# Side-chain swaps in a minibinder for a PrcB family protein

The starting design was an 84-residue helical minibinder that lay with its second and third helices against a largely loop-built surface of a PrcB family protease complex subunit from Flavobacteriaceae.

Target sequence: MKNLIYLVLSLFVLTACSNDDNDVIANDVQFTTVGKNTLHGGENIPQSNFVFNNETDWNNFLIQVNAINDVSGTFNETEIDFTAFTVIAVVDEVKTSGSQISIINVMENTNNIQIAKELTIYSTTVISQPFHIIKIPKTNKPIIFN

Starting binder sequence: QDFKEQIEELIEEIEEEDDDDEEYQELLAFLKKLLKDFEKVEAEKEESDEDSEEELEEEEEFLEGQFKYYKKRFKKLMKKKESQ

Predicted structure:
């Protein structure tokens, strides 16, 4: 029945943001934003996804993002306890307009962790290279970026 | 003080500095583009329906974040050049 499916889909669009059930239930991973902003675009960082499980790789990344502007100066924190946390960074490509990238969901499965992200492009003309950096509880599972 | 006025004041402050400084000229070009974007978003908000106002506010917040970011960069550059 099309109307019944539409009502169920409406409810699933409300709960689908079905990530809403994931946000409330044990399959969701709570995450904290470490930093969310834009790079200058000349730092020579390509579109990339990063997983940091140690201080050395994290500090080397901070050196890269700080090549032009004091980018990490806008972060909520820069010293991370890697015995308790894993850091995940999504860095998009350079845009010719204002933009934002958001990690919208972190879902833990039996054999992996899946990251969902969303890009928003604004009509403004400033150049941007958007990023979102989060921390989650320490994990050895493979990270899959969707 | 609104962000548009703050951008204009910062542009004037940078224009009083060394015209040949490449770092200041890069900041100036960015801030002038940022000012145009603020003016565009403000004009669109005056004409907008309630439905589009939320998106324009998100764009404005993005522009404000960009301004704060480059203002901090300018202050750091000034301190660096004064210590030389």

Helix 2 ran along the target's Ser123 to Val126 and also reached His40. Helix 3 met the same loop, along with Gly98, Tyr122 and the stretch from Asn69 to Thr74.

All structures and binding effects here were model predictions, not experimental findings. Each candidate was compared with the baseline, the best design up to that point. Swapped residues always belong to the binder.

## Lysine 33 to isoleucine, tyrosine 69 to serine

With these swaps, the binder's predicted hold loosened. Lys33 in helix 2 had rested on the target's Thr125 and Val126, and Tyr69 in helix 3 on its Asn69, Val71 and Thr74. No reliable pose emerged, leaving the cause unresolved.

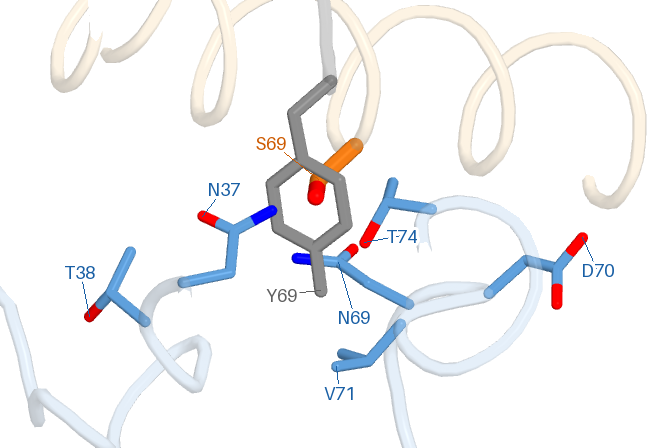
Tyrosine 69 to serine near target Asn69, Val71 and Thr74, with the old side chain gray, the new one orange and target residues blue. Each close-up shows one of several predicted models, with close polar atoms joined by dashes; the discussion ignores those that don't recur across predictions.

## Lysine 33 to phenylalanine, phenylalanine 62 to threonine, lysine 76 to asparagine

The computed affinity trailed the baseline's, and the placement was uncertain. In helix 3, Phe62 had covered the target's Gly98, Tyr122 and Val126, while Lys76 formed a salt bridge with its Asp70. Threonine offers less nonpolar surface and asparagine no charge, so either could have contributed, as could the ring at 33.

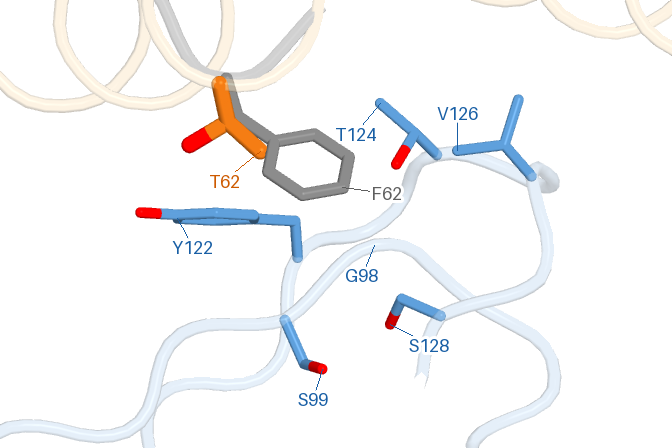
Phenylalanine 62 to threonine, overlaid on the baseline pose near target Gly98, Tyr122 and Val126.

## Aspartate 37 to threonine, lysine 40 to asparagine, tyrosine 70 to threonine

These swaps made the modelled interaction weaker, with no dependable pose. From helix 2, Asp37 had hydrogen-bonded to the target's Thr125 and Val126, and Lys40 to its Ser123 backbone; Tyr70 in helix 3 was peripheral. Threonine and asparagine may have lacked the reach or charge for those bonds.

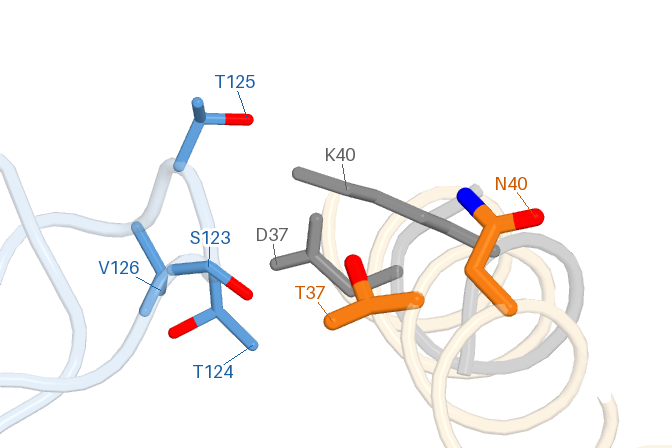
Aspartate 37 to threonine and lysine 40 to asparagine beside target Ser123 to Val126.

## Leucine 63 to isoleucine, tyrosine 70 to leucine, arginine 73 to leucine

This helix 3 candidate had lower predicted affinity and no settled placement. Leu63 had touched the target's Thr124, and Arg73 had hydrogen-bonded to its Asn69. A leucine side chain cannot make that bond, one possible explanation.

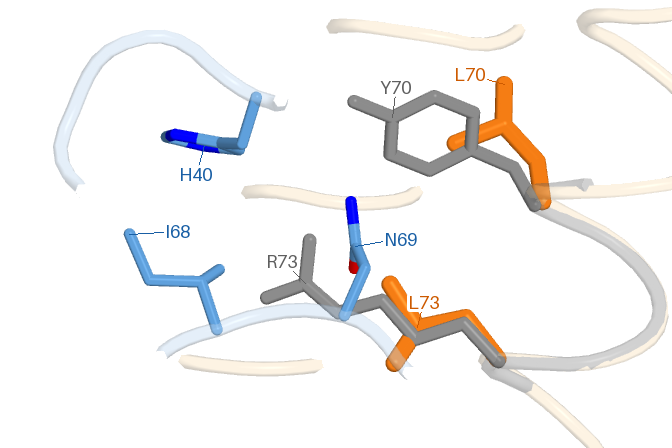
Arginine 73 and tyrosine 70 to leucine, overlaid on the baseline pose near target His40 and Asn69.

## Glutamate 26 to aspartate, phenylalanine 62 to asparagine, tyrosine 69 to glutamate

These swaps were expected to weaken binding, and the pose was unresolved. They shortened Glu26, the helix 2 partner of the target's His40, and removed two interface rings. Glutamate at 69 might also have been repelled by the target's Asp70.

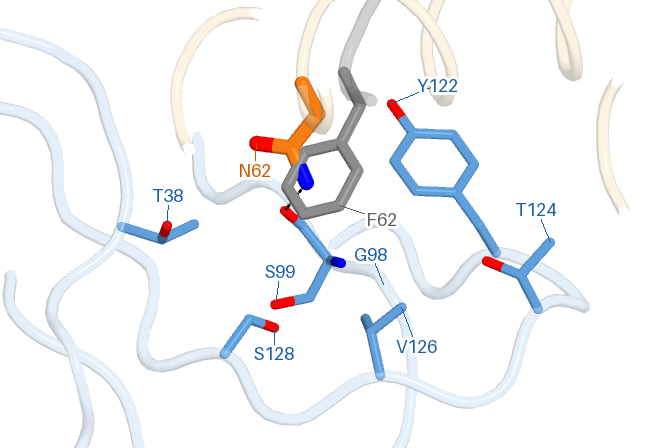
Phenylalanine 62 to asparagine near target Gly98, Tyr122 and Val126.

## Lysine 33 to threonine, lysine 36 to glycine, tyrosine 69 to asparagine

Here the predicted hold tightened, and the candidate became the baseline. Thr33 kept lysine's packing on the target's Thr125 and Val126, while position 36 in helix 2 had no stable contact either way. The binder's Asn69 traded tyrosine's packing for a hydrogen bond to target Asn37.

Elsewhere, the binder's Gln66 gained bonds to the target's Thr38 and Ile127 backbone, and Lys72 settled against target Thr74. The smaller side chains perhaps allowed a closer fit, though none was tested alone.

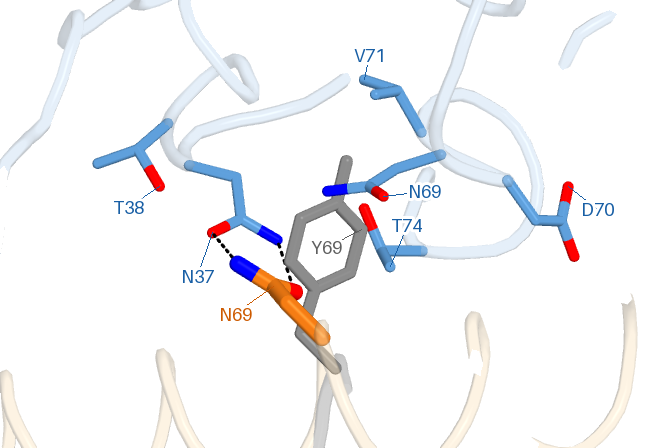
Tyrosine 69 to asparagine near target Asn37, Thr38 and Thr74.

## Leucine 34 to phenylalanine, phenylalanine 62 to methionine, asparagine 69 to arginine

The computed affinity fell far below the baseline's, without a trustworthy pose. Leu34 in helix 2 and Phe62 had both packed against the target's Val126. A bulkier 34 and a flexible 62 may have spoiled that fit, and arginine may have been too long to bond with target Asn37.

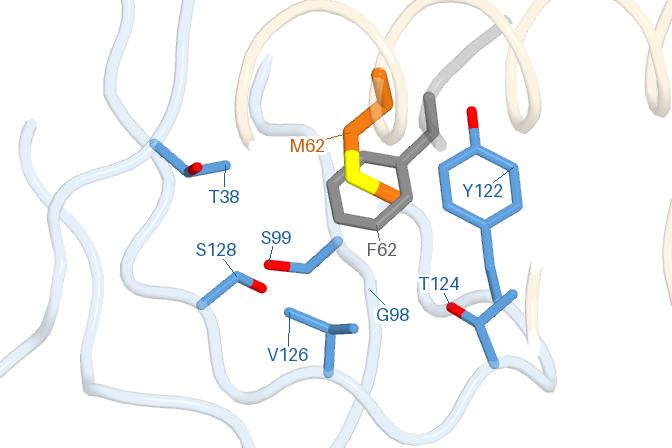
Phenylalanine 62 to methionine near target Gly98, Tyr122, Val126 and Ser128.

## Glutamate 59 to isoleucine, glutamine 66 to methionine

These helix 3 swaps made the modelled interaction far stronger and were carried forward. Ile59 kept glutamate's packing on the target's Tyr122 but gave up its bonds to Ser123. Met66 lay against target Thr38, replacing glutamine's bonds to Thr38 and Ile127.

The binder's Glu58 gained a bond to target Tyr122, while Phe62 and Leu63 lost contact with target Ser99 and Thr124, respectively. Burying polar groups costs them their water, so nonpolar packing plausibly outweighed the lost bonds.

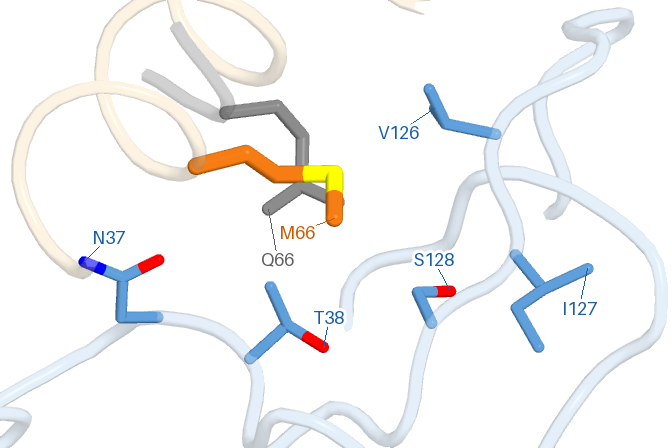
Glutamine 66 to methionine near target Thr38 and Ile127.

## Phenylalanine 62 to tyrosine, lysine 68 to alanine, tyrosine 70 to isoleucine

Predicted affinity was much lower, and the placement doubtful. Phe62 had sat against the target's Gly98, Tyr122 and Ser128, where an added hydroxyl might not fit. However, Tyr70 had been leaning on target His40, so its loss could also have mattered. Lys68 in helix 3 had no lasting contact.

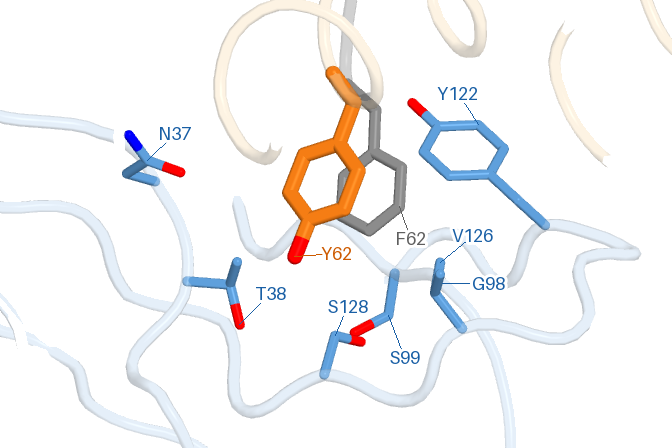
Phenylalanine 62 to tyrosine, overlaid on the baseline pose near target Gly98, Tyr122 and Ser128.

## Glutamate 26 to glutamine, asparagine 69 to arginine, arginine 73 to lysine

Binding was expected to be far weaker, and no convincing pose appeared. The original residues had hydrogen-bonded to the target's His40, Asn37 and Asn69, respectively. The replacements could all form hydrogen bonds too, suggesting that length, geometry or charge mattered.

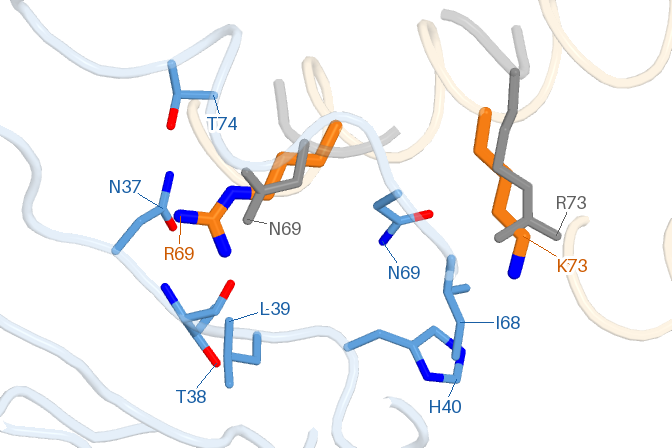
Asparagine 69 to arginine and arginine 73 to lysine, overlaid on the baseline pose near target Asn37 and Asn69.

## Phenylalanine 30 to aspartate, lysine 40 to arginine, phenylalanine 67 to tyrosine

With these swaps the predicted hold tightened, giving a new baseline. Lys40 had by then only grazed the target's Ser123, whereas Arg40 hydrogen-bonded to its backbone, a role suited to arginine's long reach. In helix 2, Phe30 had lost steady contact, and Asp30 merely brushed target His40. Neither ring at 67 in helix 3 engaged the target. Arg40 was the clearest, though unproven, explanation.

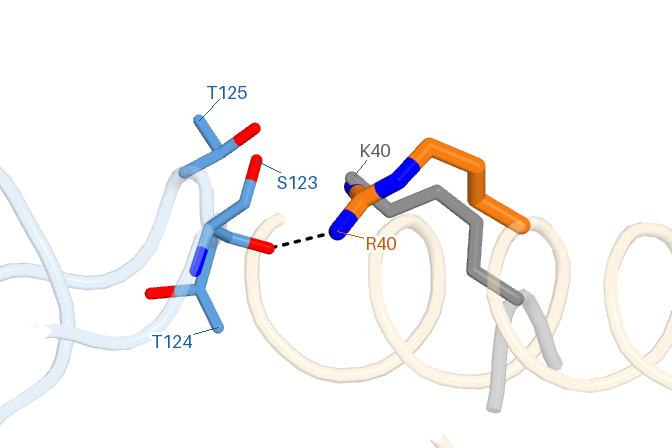
Lysine 40 to arginine beside target Ser123 to Thr125.

## Leucine 34 to tyrosine, isoleucine 59 to alanine, lysine 72 to glutamate

The computed affinity trailed the baseline's by a wide margin. Tyr34 and Ala59 largely lost the packing on the target's Val126 and Tyr122. Lys72 had rested on target Gly73 and Thr74, but Glu72 lay against Asp70, probably an unfavorable meeting of negative charges. The binder's Glu26 and Arg73 also lost their hydrogen bonds, and new contacts elsewhere evidently did not compensate.

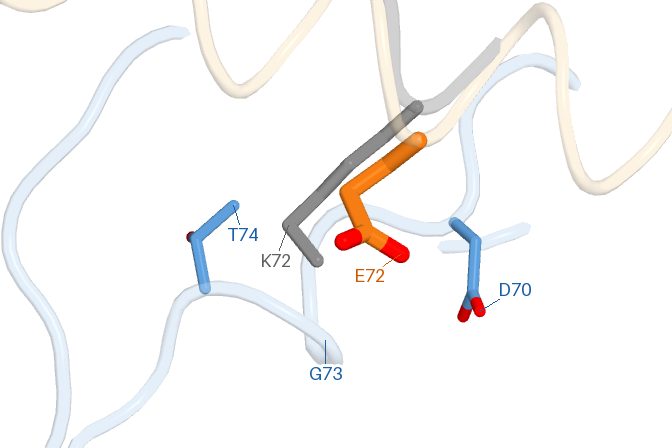
Lysine 72 to glutamate near target Asp70, Gly73 and Thr74.

## Aspartate 37 to serine, glutamate 58 to leucine, lysine 76 to serine

The modelled interaction became far weaker. Of aspartate's network with the target's Thr124 to Val126, Ser37 kept only the Thr125 backbone bond. Lys76 had been bonding to the backbone of target Asn66, Ile68 and Asn69, apparently beyond serine's reach. Position 58 in helix 3 stayed marginal, while the binder's Glu26 and Thr33 lost their contacts.

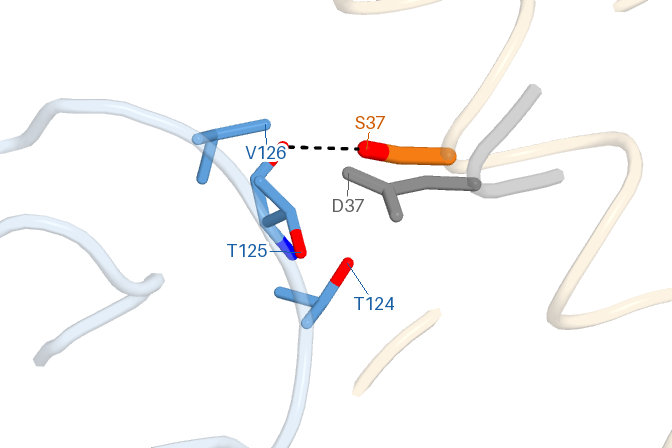
Aspartate 37 to serine beside target Thr124 to Val126.

## Phenylalanine 3 to tyrosine, glutamate 26 to serine, threonine 33 to isoleucine

Predicted affinity was similar, so the baseline stayed. Position 3 in helix 1 remained off the interface. Ile33, branched like threonine, packed on the same target residues, Thr125 and Val126. Ser26 lost the bond to target His40, while the binder's Arg73 gained packing on target Ile68. The His40 bond thus seemed dispensable in this setting.

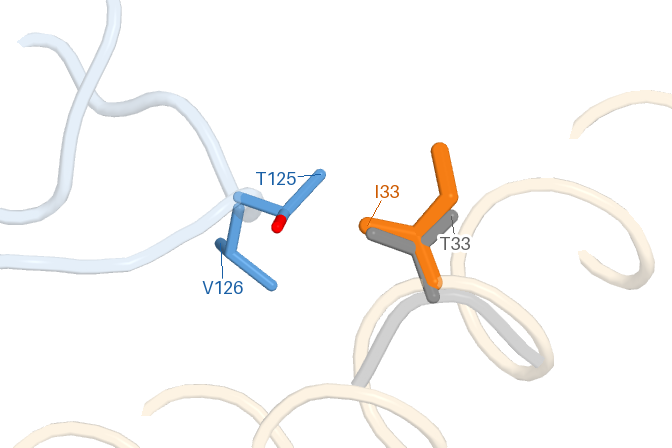
Threonine 33 to isoleucine beside target Thr125 and Val126.

## Threonine 33 to valine, aspartate 37 to tyrosine, lysine 76 to glutamine

These swaps were expected to weaken binding greatly, and left no credible pose. Valine resembles the branched residues already tolerated at 33. Suspicion therefore fell on removing the charged Asp37 and Lys76, both of which had bonded to target backbone.

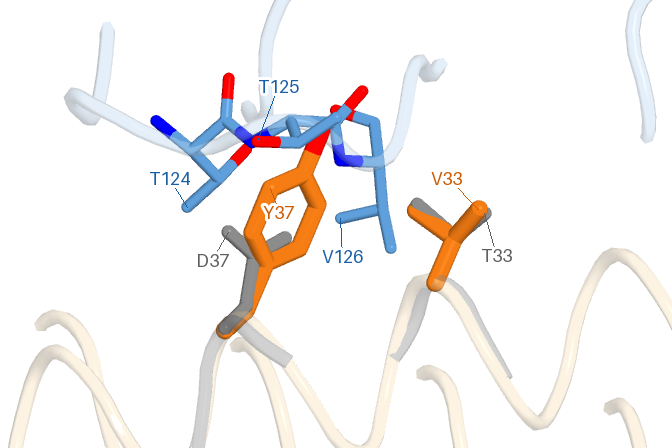
Aspartate 37 to tyrosine and threonine 33 to valine, overlaid on the baseline pose beside target Thr124 to Val126.

## Arginine 40 to phenylalanine, phenylalanine 62 to serine, tyrosine 70 to phenylalanine

The predicted hold loosened sharply, and the placement was unreliable. Phenylalanine could not supply Arg40's bond to the target's Ser123, and serine probably left the space between target Gly98, Tyr122, Val126 and Ser128 unfilled. Tyr70 had only skimmed target Val126.

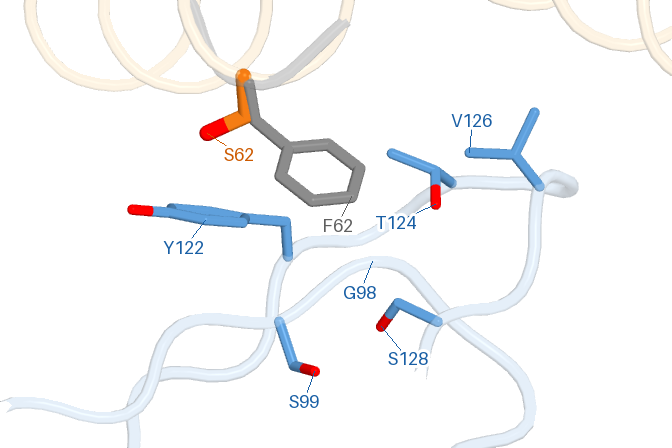
Phenylalanine 62 to serine, overlaid on the baseline pose near target Gly98, Tyr122, Val126 and Ser128.

## Phenylalanine 62 to asparagine, arginine 73 to glutamine

The computed affinity lay far below the baseline's, with no secure pose. Asparagine presumably could not reproduce the ring's broad packing, and glutamine may have fallen short of the target's Asn69, Arg73's partner. Their separate effects remained unknown.

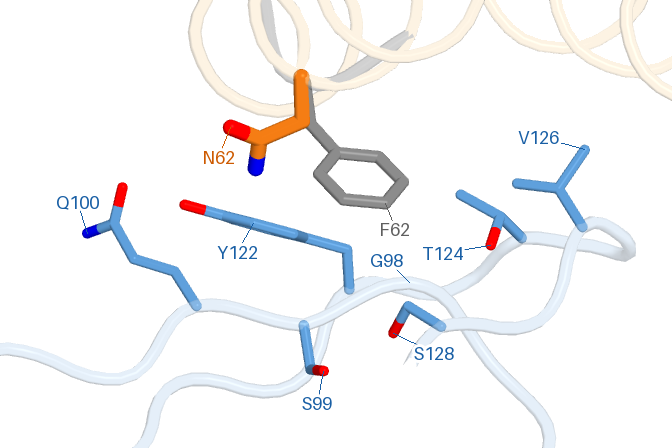
Phenylalanine 62 to asparagine, overlaid on the baseline pose near target Gly98, Tyr122, Val126 and Ser128.

## The resulting design

The best design carried Asp30, Thr33, Gly36, Arg40, Ile59, Met66, Tyr67 and Asn69. It had a confidently modelled interface and was predicted to bind far better than the start.

Final binder sequence: QDFKEQIEELIEEIEEEDDDDEEYQELLADLKTLLGDFERVEAEKEESDEDSEEELEEIEEFLEGMYKNYKKRFKKLMKKKESQ

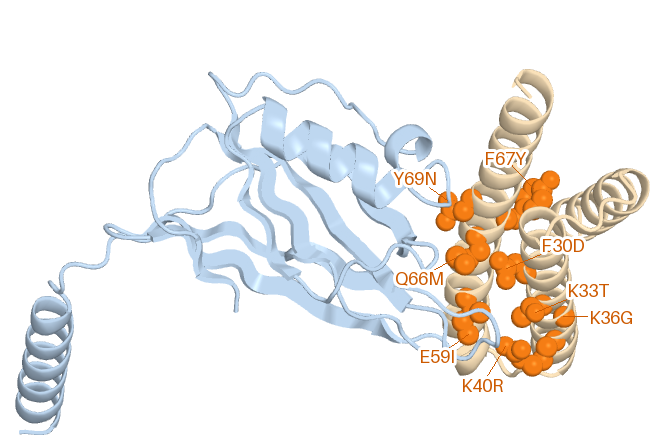
The final complex, with the target pale blue, the binder pale orange and the changed side chains as orange spheres.

## What the target wanted

Because swaps came in groups, preferences at single positions were inferences. The predictions favored nonpolar packing from the binder's Leu34, Ile59, Phe62 and Met66 against the target's Val126, Tyr122, Gly98 and Thr38, with threonine or isoleucine at 33.

Around this, they favored well-matched polar groups: Asp37 and Arg40 for the target's Ser123 to Val126 backbone, the binder's Asn69 for target Asn37, and Arg73 and Lys76 for the region around target Asn69.

Every candidate that replaced the binder's Asp37, Phe62, Arg73 or Lys76 had weaker predicted binding. The predictions also argued against rings at 34, arginine at 69 and negative charge near the target's Asp70.